Scientist: The target is a CheW-like domain-containing protein from Devosia chinhatensis. Its site consists mostly of beta strands, with a little helix and loop, and the binder is an 80-residue minibinder that meets it with two helices.

The target sequence is: MDTPGQYVTFTCAGRSLAIDIMSVREIRGWTPTTQMPGQNGSDGILDIRGAVVRIFDLARMIGGDWSDKTPDSKVVIVVSISGEDVGLIVDTVSDIVFAGVDDMRQVPKAERNTAVRGLIKVEEQLVSILDPDALLDPRSF

The starting binder, our initial working design, is: SRRELYGEFRTFAINFLQEAGFSREDSEKLYKIMKDLFDKMMKNPNADFDEEALKELPPEVRDKAREGLERLHKHMKELL

Backbone model:
């Protein structure tokens, strides 16, 4: 169960999502021409300040339903997962939000046992909190 | 590019909040001041933060918060 805290909010495949800022290392721009061919299990790699970082297309992983055009340029959020920095390709980064106890909402039963660990009410919308450690488990989506 | 500048700002803000370890409430107040400074600098690179804004924070965290704003200003000035 996630607690009140600080989150980076972003969008991917028509969904509003969040990750705890303590897991986030960097946010940078991404285009299809900036990646290199990936190793098994990743969608590519990037050079981040001299370190090779595996990247994953989050839209592919979550299979979201969207009616809008996918932008030509996207964003990479670099997150720490089990001691490894990995990049998540997302559509846009929205903001940093500071959630209090009254902003937290219960995860619907149908979404239990996924990478979604909680919900935040941000103004009039619900934002799904992702568990970084669960993101690389294929069964989490 | 504009997207890269927003990414640089977001990265800076996240890293400083991680370093500073402020309460959630104080972190939110500082972030709001940082974002205001960033937005102003995107329009006028010579803009600086208003010292009066620090009075919204408890006195005991003001010196660290000022450090963050000065570092942000310097960082963004070099990029702009």
């Amino acid at each position: 169960m996630d607690t009140p805290g600080q989150y980076v909010t972003f969008t991917c495949a028509g969904r509003s999502l969040a990750i705890d800022i303590m897991s986030v290392r960097e946010i940078r721009g991404w285009t299809p021409t900036t990646q290199m061919p990936g190793q098994n299990g990743s969608d590519g790699i990037l050079d981040i300040r001299g370190a090779v970082v595996r990247i994953f297309d989050l839209a592919r992983m979550i299979g979201g339903d969207w009616s809008d055009k996918t932008p030509d340029s996207k964003v990479v959020i670099v997150v720490s997962i089990s001691g490894e920095d990995v990049g998540l390709i997302v559509d846009t980064v929205s903001d940093i939000v500071f959630a209090g106890v009254d902003d937290m909402r219960q995860v619907p039963k149908a979404e239990r046992n996924t990478a979604v660990r909680g919900l935040i009410k941000v103004e009039e919308q619900l934002v799904s909190i992702l568990d970084p450690d669960a993101l690389l488990d294929p069964r989490s989506f | 590019s504009r997207r890269e500048l927003y990414g640089e700002f977001r990265t800076f803000a996240i890293n400083f909040l991680q370093e500073a370890g402020f309460s959630r409430e104080d972190s939110e107040k500082l972030y709001k001041i940082m974002k205001d400074l960033f937005d102003k600098m995107m329009k006028n690179p010579n803009a600086d933060f208003d010292e009066e804004a620090l009075k919204e924070l408890p006195p005991e965290v003001r010196d660290k918060a000022r450090e963050g704003l000065e570092r942000l200003h310097k960082h963004m000035k070099e990029l702009l």

Colleague: All structures and outcomes here are computed, so each verdict comes from prediction and not from measurement.

Scientist: Binder Glu28, in the second helix, rests against target Phe98. Would you expect Glu28 to Gln to help this binder engage the target?

Colleague: No, it should hinder engagement greatly, and the complex can no longer be modelled reliably. Glutamine keeps roughly the same shape, so I infer that the negative charge matters, although the Phe98 contact doesn't explain why.

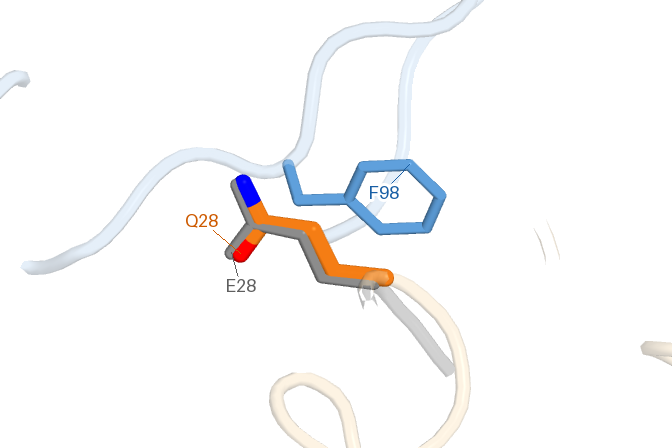
Binder Glu28 to Gln near target Phe98, with the old side chain gray, the new one orange and target residues blue. These views use one predicted model apiece and draw its polar contacts as dashes; the description keeps to bonds found in a majority of the models.

Scientist: On the same helix, binder Arg24 lies along target Phe98, Ala99 and Gly100, hydrogen bonding to the Ala99 backbone. What's the binding verdict on Arg24 to Tyr?

Colleague: Unfavorable: much weaker predicted binding, with no trustworthy placement of the binder. Tyrosine probably cannot reproduce arginine's flexible reach to that backbone.

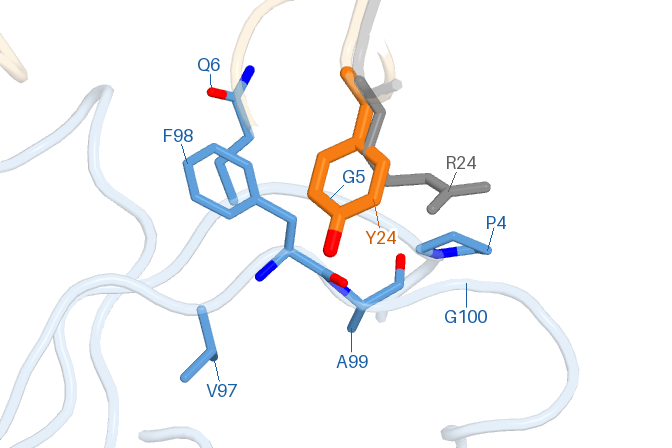
Arg24 to Tyr, overlaid on the earlier pose, near target Phe98, Ala99 and Gly100.

Scientist: Assuming the Glu28 to Leu design were built, changing the residue beside target Phe98, would it beat the working design?

Colleague: Probably not; it is predicted to fall far short, and its position is uncertain. Leucine normally suits an aromatic neighbor, which suggests that glutamate supplies something beyond packing.

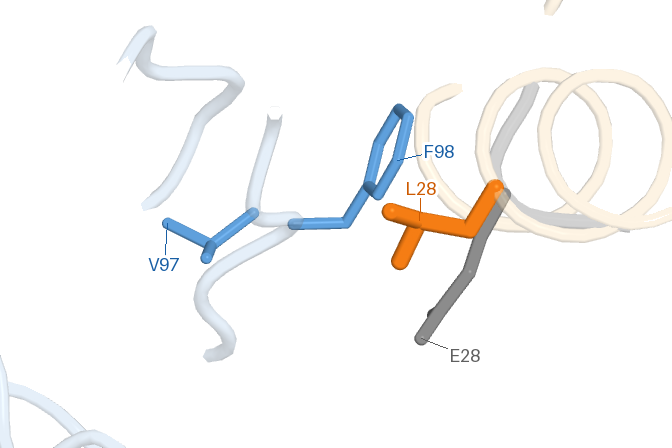
Glu28 to Leu, overlaid on the earlier pose, near target Val97 and Phe98.

Scientist: Binder Lys35, further along the second helix, forms a salt bridge with target Asp95. Does Lys35 to Asn reduce affinity?

Colleague: Yes, predicted affinity drops sharply, and no dependable complex emerges. Asparagine is short and neutral, so losing the charge pair is the likely cause.

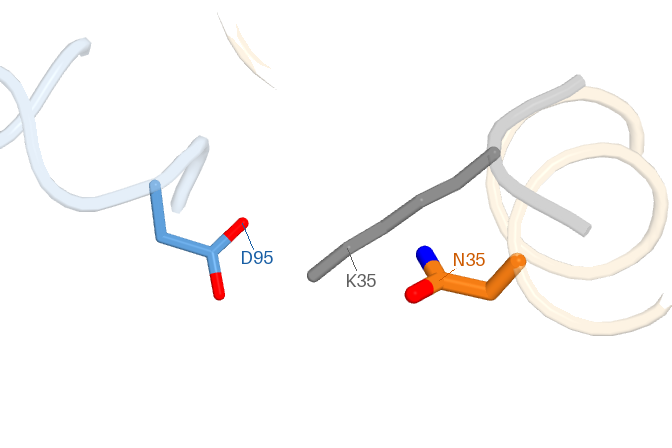
Lys35 to Asn near target Asp95.

Scientist: Would you expect Glu28 to Tyr, at the contact with target Phe98, to help engagement?

Colleague: No, it should hinder it badly. The binding arrangement is unresolved, so nothing supports stacking between the rings, and the missing charge may again be responsible.

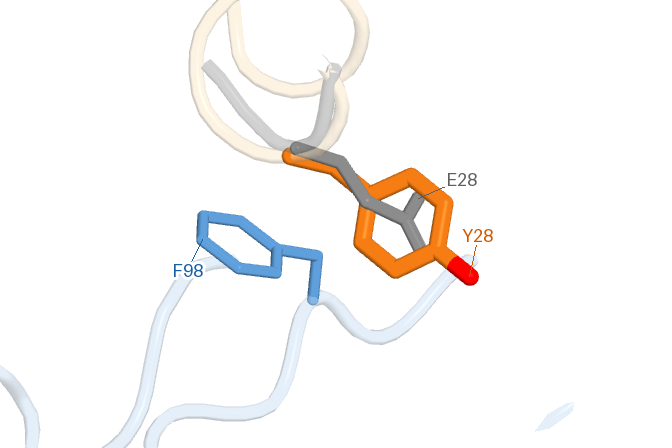
Glu28 to Tyr, overlaid on the earlier pose, near target Phe98.

Scientist: What's the verdict on Arg24 to Trp, where arginine reaches the backbone of target Ala99?

Colleague: Unfavorable: modelled binding is far weaker, with no clear docking position. A rigid indole is presumably a poor substitute for a slender chain tipped with charged hydrogen bond donors.

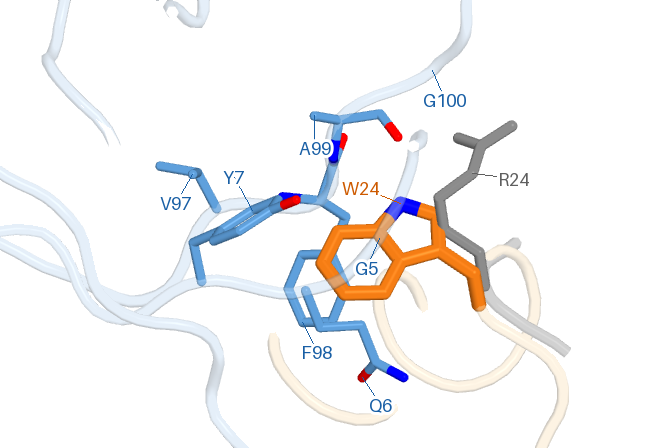
Arg24 to Trp, overlaid on the earlier pose, near target Gln6, Phe98 and Ala99.

Scientist: Binder Ile14, in the first helix, nestles among target Val8, Val24, Ile27 and Ile96. Would Ile14 to Arg beat the working design?

Colleague: Probably not; it is expected to bind far more weakly, and it can't be placed with confidence. Burying a charge among those hydrophobic side chains is likely costly.

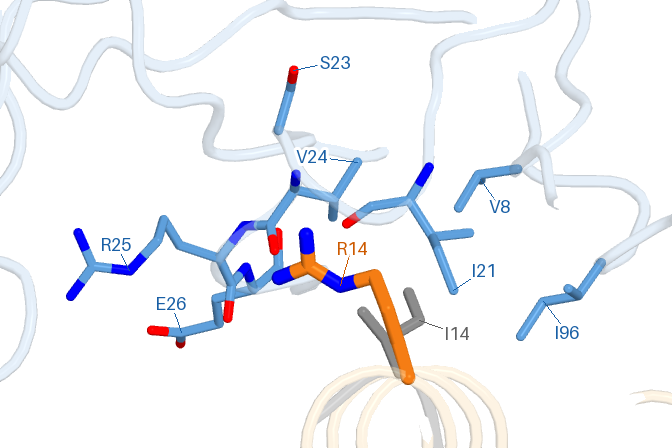
Ile14 to Arg, overlaid on the earlier pose, near target Val8, Val24 and Ile96.

Scientist: Does Glu28 to Phe, next to target Phe98, reduce affinity?

Colleague: Yes, computed affinity falls steeply, leaving no reliable contacts to inspect. Phenylalanine fares like tyrosine, so tyrosine's hydroxyl was probably not the obstacle.

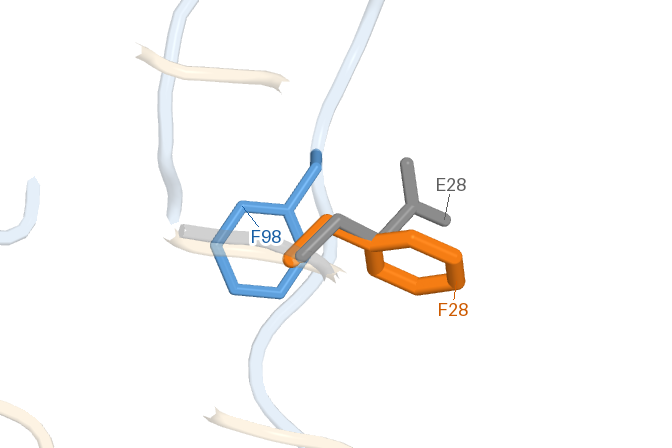
Glu28 to Phe, overlaid on the earlier pose, near target Phe98.

Scientist: Would you expect Ile14 to Val to help, in the cluster of target Val8, Val24, Ile27 and Ile96?

Colleague: No, it should hinder engagement greatly. Valine keeps Ile96 and meets target Ile21, but loses Val8, Val24 and Ile27. Being a carbon smaller, it may fill the patch poorly in this particular design.

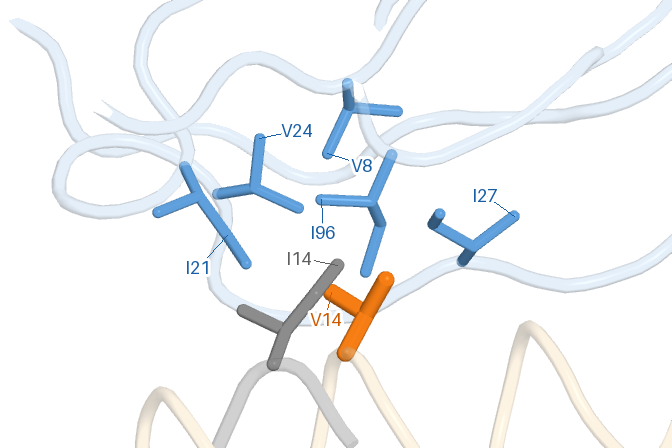
Ile14 to Val near target Val8, Ile21, Val24, Ile27 and Ile96.

Scientist: And the verdict on Ile14 to Tyr, in that same hydrophobic patch?

Colleague: Unfavorable: far weaker predicted binding, without a credible bound structure. The ring may be too bulky, and its hydroxyl awkward to bury.

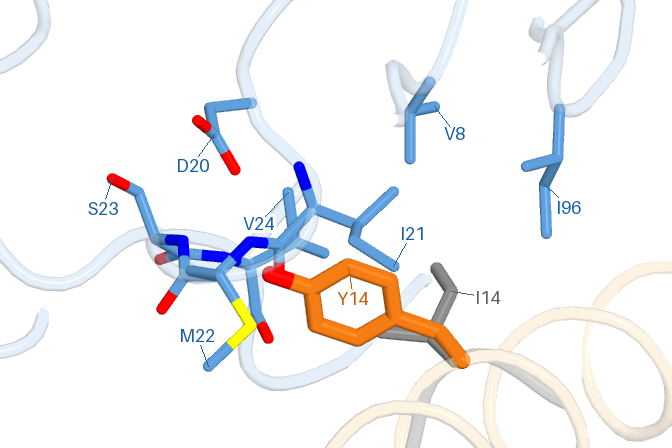
Ile14 to Tyr, overlaid on the earlier pose, near target Val8, Ile21, Val24 and Ile96.

Scientist: Binder Gln18, in the first helix, hydrogen bonds to the backbone of target Ile21 and Val24 and touches Met22. Would Gln18 to Lys beat the working design?

Colleague: Most likely, yes; predicted binding improves, and this becomes the working design. Lysine keeps those contacts, though it sits near the like charge of target Arg25. Binder Ile14 also loses target Ile27, and binder Leu17 loses target Ile21. Perhaps a charged donor holds the backbone carbonyls more strongly, but the contacts alone don't explain the gain.

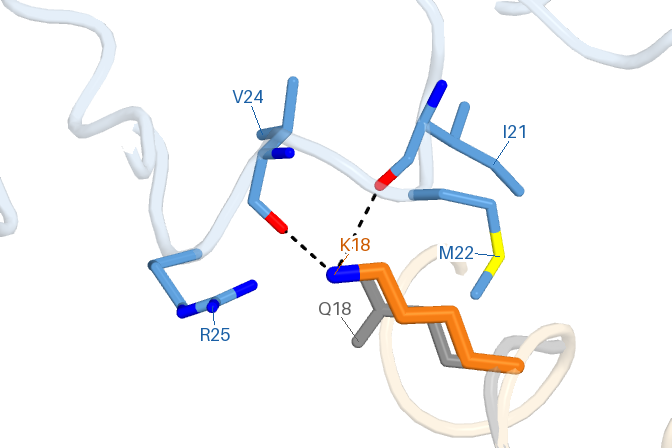
Gln18 to Lys near target Ile21, Met22, Val24 and Arg25.

Scientist: With Lys18 carried forward, does Arg24 to Glu reduce affinity, given arginine's contacts from target Phe98 to Gly100?

Colleague: Yes, predicted affinity decreases greatly, and the binder's placement becomes doubtful. Glutamate reverses the charge and cannot donate a hydrogen bond to the Ala99 backbone, either of which could matter.

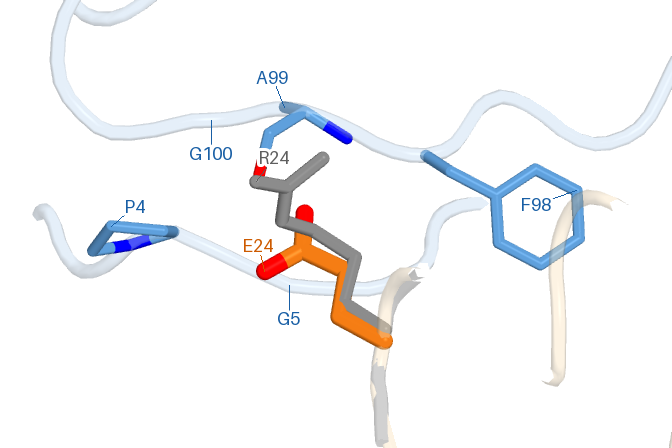
Arg24 to Glu, overlaid on the earlier pose, near target Phe98, Ala99 and Gly100.

Scientist: Binder Arg3, early in the first helix, touches target Gly29 and Ser73 and bonds to the Asp72 backbone. Would you expect Arg3 to Gln to help?

Colleague: No, modelled engagement seems unaffected, so Arg3 stays. Glutamine instead hydrogen bonds to the backbone of target Lys74 and touches Val75, apparently an even trade.

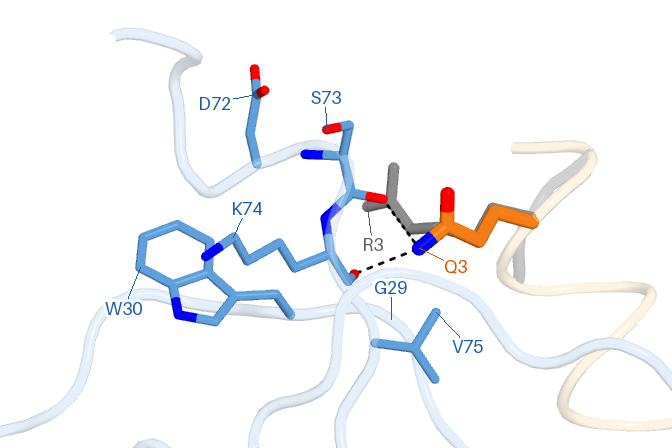
Arg3 to Gln near target Gly29, Asp72, Ser73, Lys74 and Val75.

Scientist: Binder Thr11, in the first helix, sits against target Glu26 and hydrogen bonds to the Ile27 backbone. What's the verdict on Thr11 to Tyr?

Colleague: Unfavorable: much weaker computed binding. Tyrosine keeps Glu26 but loses the backbone bond. Other contacts shift too: binder Ile14 trades target Val24 for Ile27, and binder Lys18 loses its bond to target Ile21. Threonine's hydroxyl, close to the helix, probably suits a gap too tight for tyrosine.

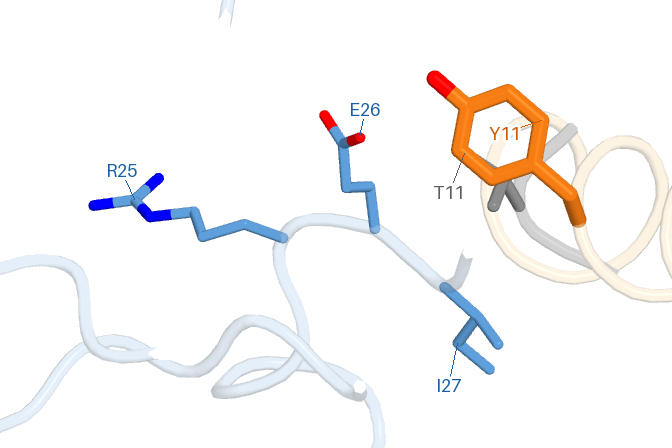
Thr11 to Tyr near target Arg25, Glu26 and Ile27.

Scientist: Binder Ile14 now touches target Val8, Ile21, Val24 and Ile96. Would Ile14 to Val beat the current working design?

Colleague: Probably not; they are predicted to be even, and Ile14 stays. Valine gives up Val8 but keeps the rest. Binder Asn15 gains a bond to the target Arg25 backbone, while binder Lys18 swaps its Ile21 bond for packing. This substitution was very costly alongside Gln18, so Lys18 seems to make the smaller side chain tolerable.

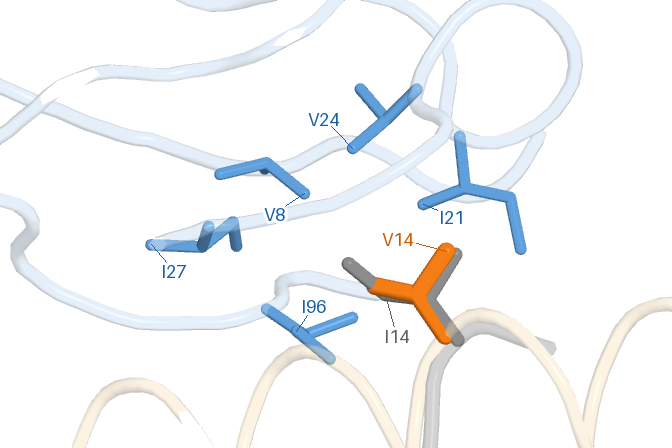
Ile14 to Val near target Val8, Ile21, Val24 and Ile96.

Scientist: Binder Glu28 still leans on target Phe98. Does Glu28 to Trp reduce affinity?

Colleague: Yes, modelled affinity decreases a great deal. Tryptophan does contact Phe98, but binder Arg24 loses target Gly100. One guess is that glutamate's charge steadies Arg24, a helical turn away, which would fit all the replacements, since each is neutral.

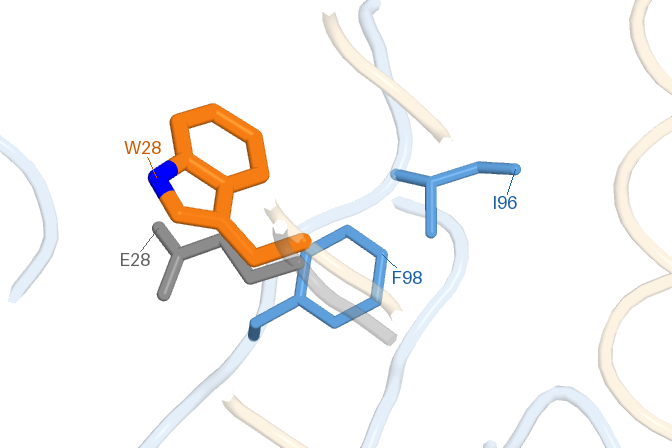
Glu28 to Trp near target Ile96 and Phe98.

Scientist: Would you expect Lys35 to Met to help, at the salt bridge with target Asp95?

Colleague: No, it should hinder engagement. Methionine only grazes Asp95. Like asparagine it lacks the charge, the likely reason for the loss, though the setback here is less severe.

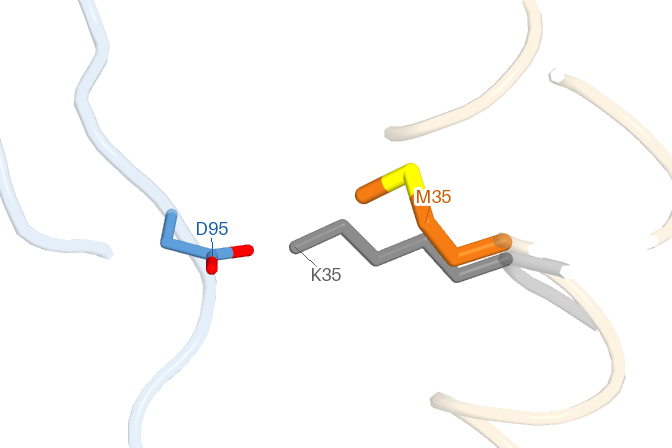
Lys35 to Met near target Asp95.

Scientist: Binder Gly7, in the first helix, makes only faint contact with target Ile27. What's the verdict on Gly7 to Phe?

Colleague: Favorable: stronger predicted binding, so Phe7 joins Lys18 in the working design. The ring lies across target Ile27, Arg28, Gly29 and Val75. Binder Arg3 and Asn15 gain backbone bonds to target Lys74 and Arg25 respectively, while binder Arg10 loses target Ile27 and Val93, and Lys18 trades its Ile21 bond for packing. The ring probably buries surface that glycine left uncovered, and it may also steady the helix.

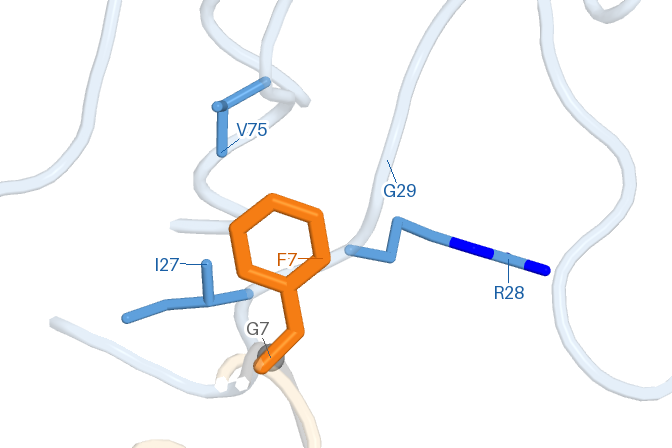
Gly7 to Phe near target Ile27, Arg28, Gly29 and Val75.

Scientist: Binder Ala13, on the same helix, scarcely reaches target Ile96. Would Ala13 to Val beat the working design?

Colleague: Probably not; predicted binding is about even, so Ala13 stays. Valine settles against Ile96, binder Leu17 regains target Ile21, and binder Ser27 bonds to target Gln6. The contacts don't explain why these additions bring no benefit.

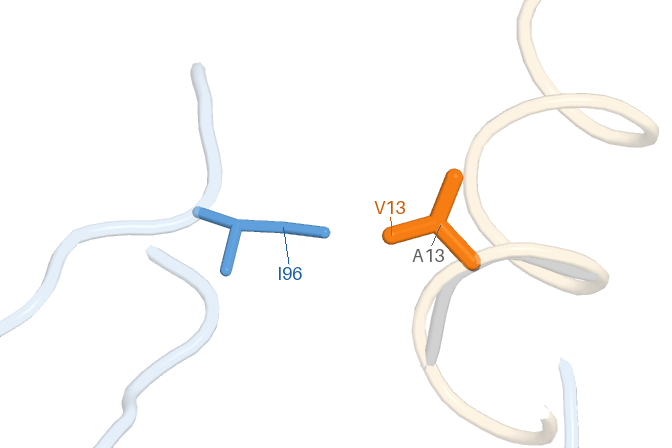
Ala13 to Val near target Ile96.

Scientist: Which design is best overall?

Colleague: The one carrying Gln18 to Lys and Gly7 to Phe. It is predicted to bind far better than the start, with a confidently modelled interface.

Its sequence is: SRRELYFEFRTFAINFLKEAGFSREDSEKLYKIMKDLFDKMMKNPNADFDEEALKELPPEVRDKAREGLERLHKHMKELL

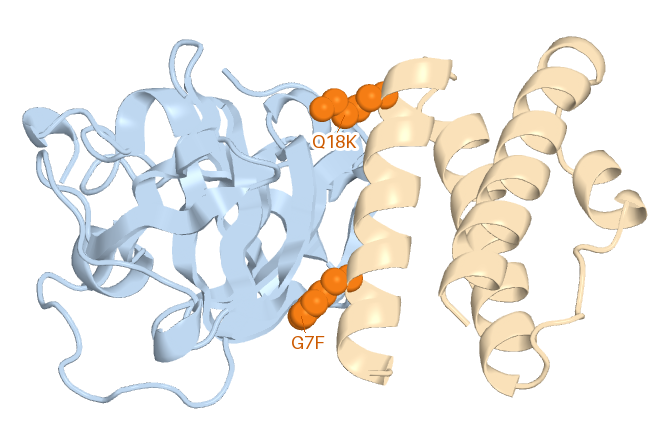
The final complex, with the target pale blue, the binder pale orange and the changed side chains, Phe7 and Lys18, as orange spheres.

Scientist: So what does this target want from a binder?

Colleague: On the binder's first helix, the predictions favor phenylalanine at position 7 to cover target Ile27 and Val75, threonine at 11 to bond to the Ile27 backbone, and lysine at 18 to reach the Val24 backbone. Position 14 suits a branched aliphatic residue: isoleucine is safest, valine is tolerated with Lys18 but not Gln18, and arginine and tyrosine fare badly.

On the second helix, they favor Arg24 for the target Ala99 backbone, Glu28 beside target Phe98, and Lys35 paired with target Asp95. Binder Leu17, Ser27 and Tyr31 also surround Phe98, and binder Arg10 and Tyr31 engage Asp95, though no substitution tests them. Positions 3 and 13 each accept the change tried.

The predictions argue against removing the charges at 24, 28 and 35, against bulky residues at 11 and 14, and against assuming that target Phe98 needs a hydrophobic partner at 28. Added bulk is favored only at position 7, where there was no side chain to give up.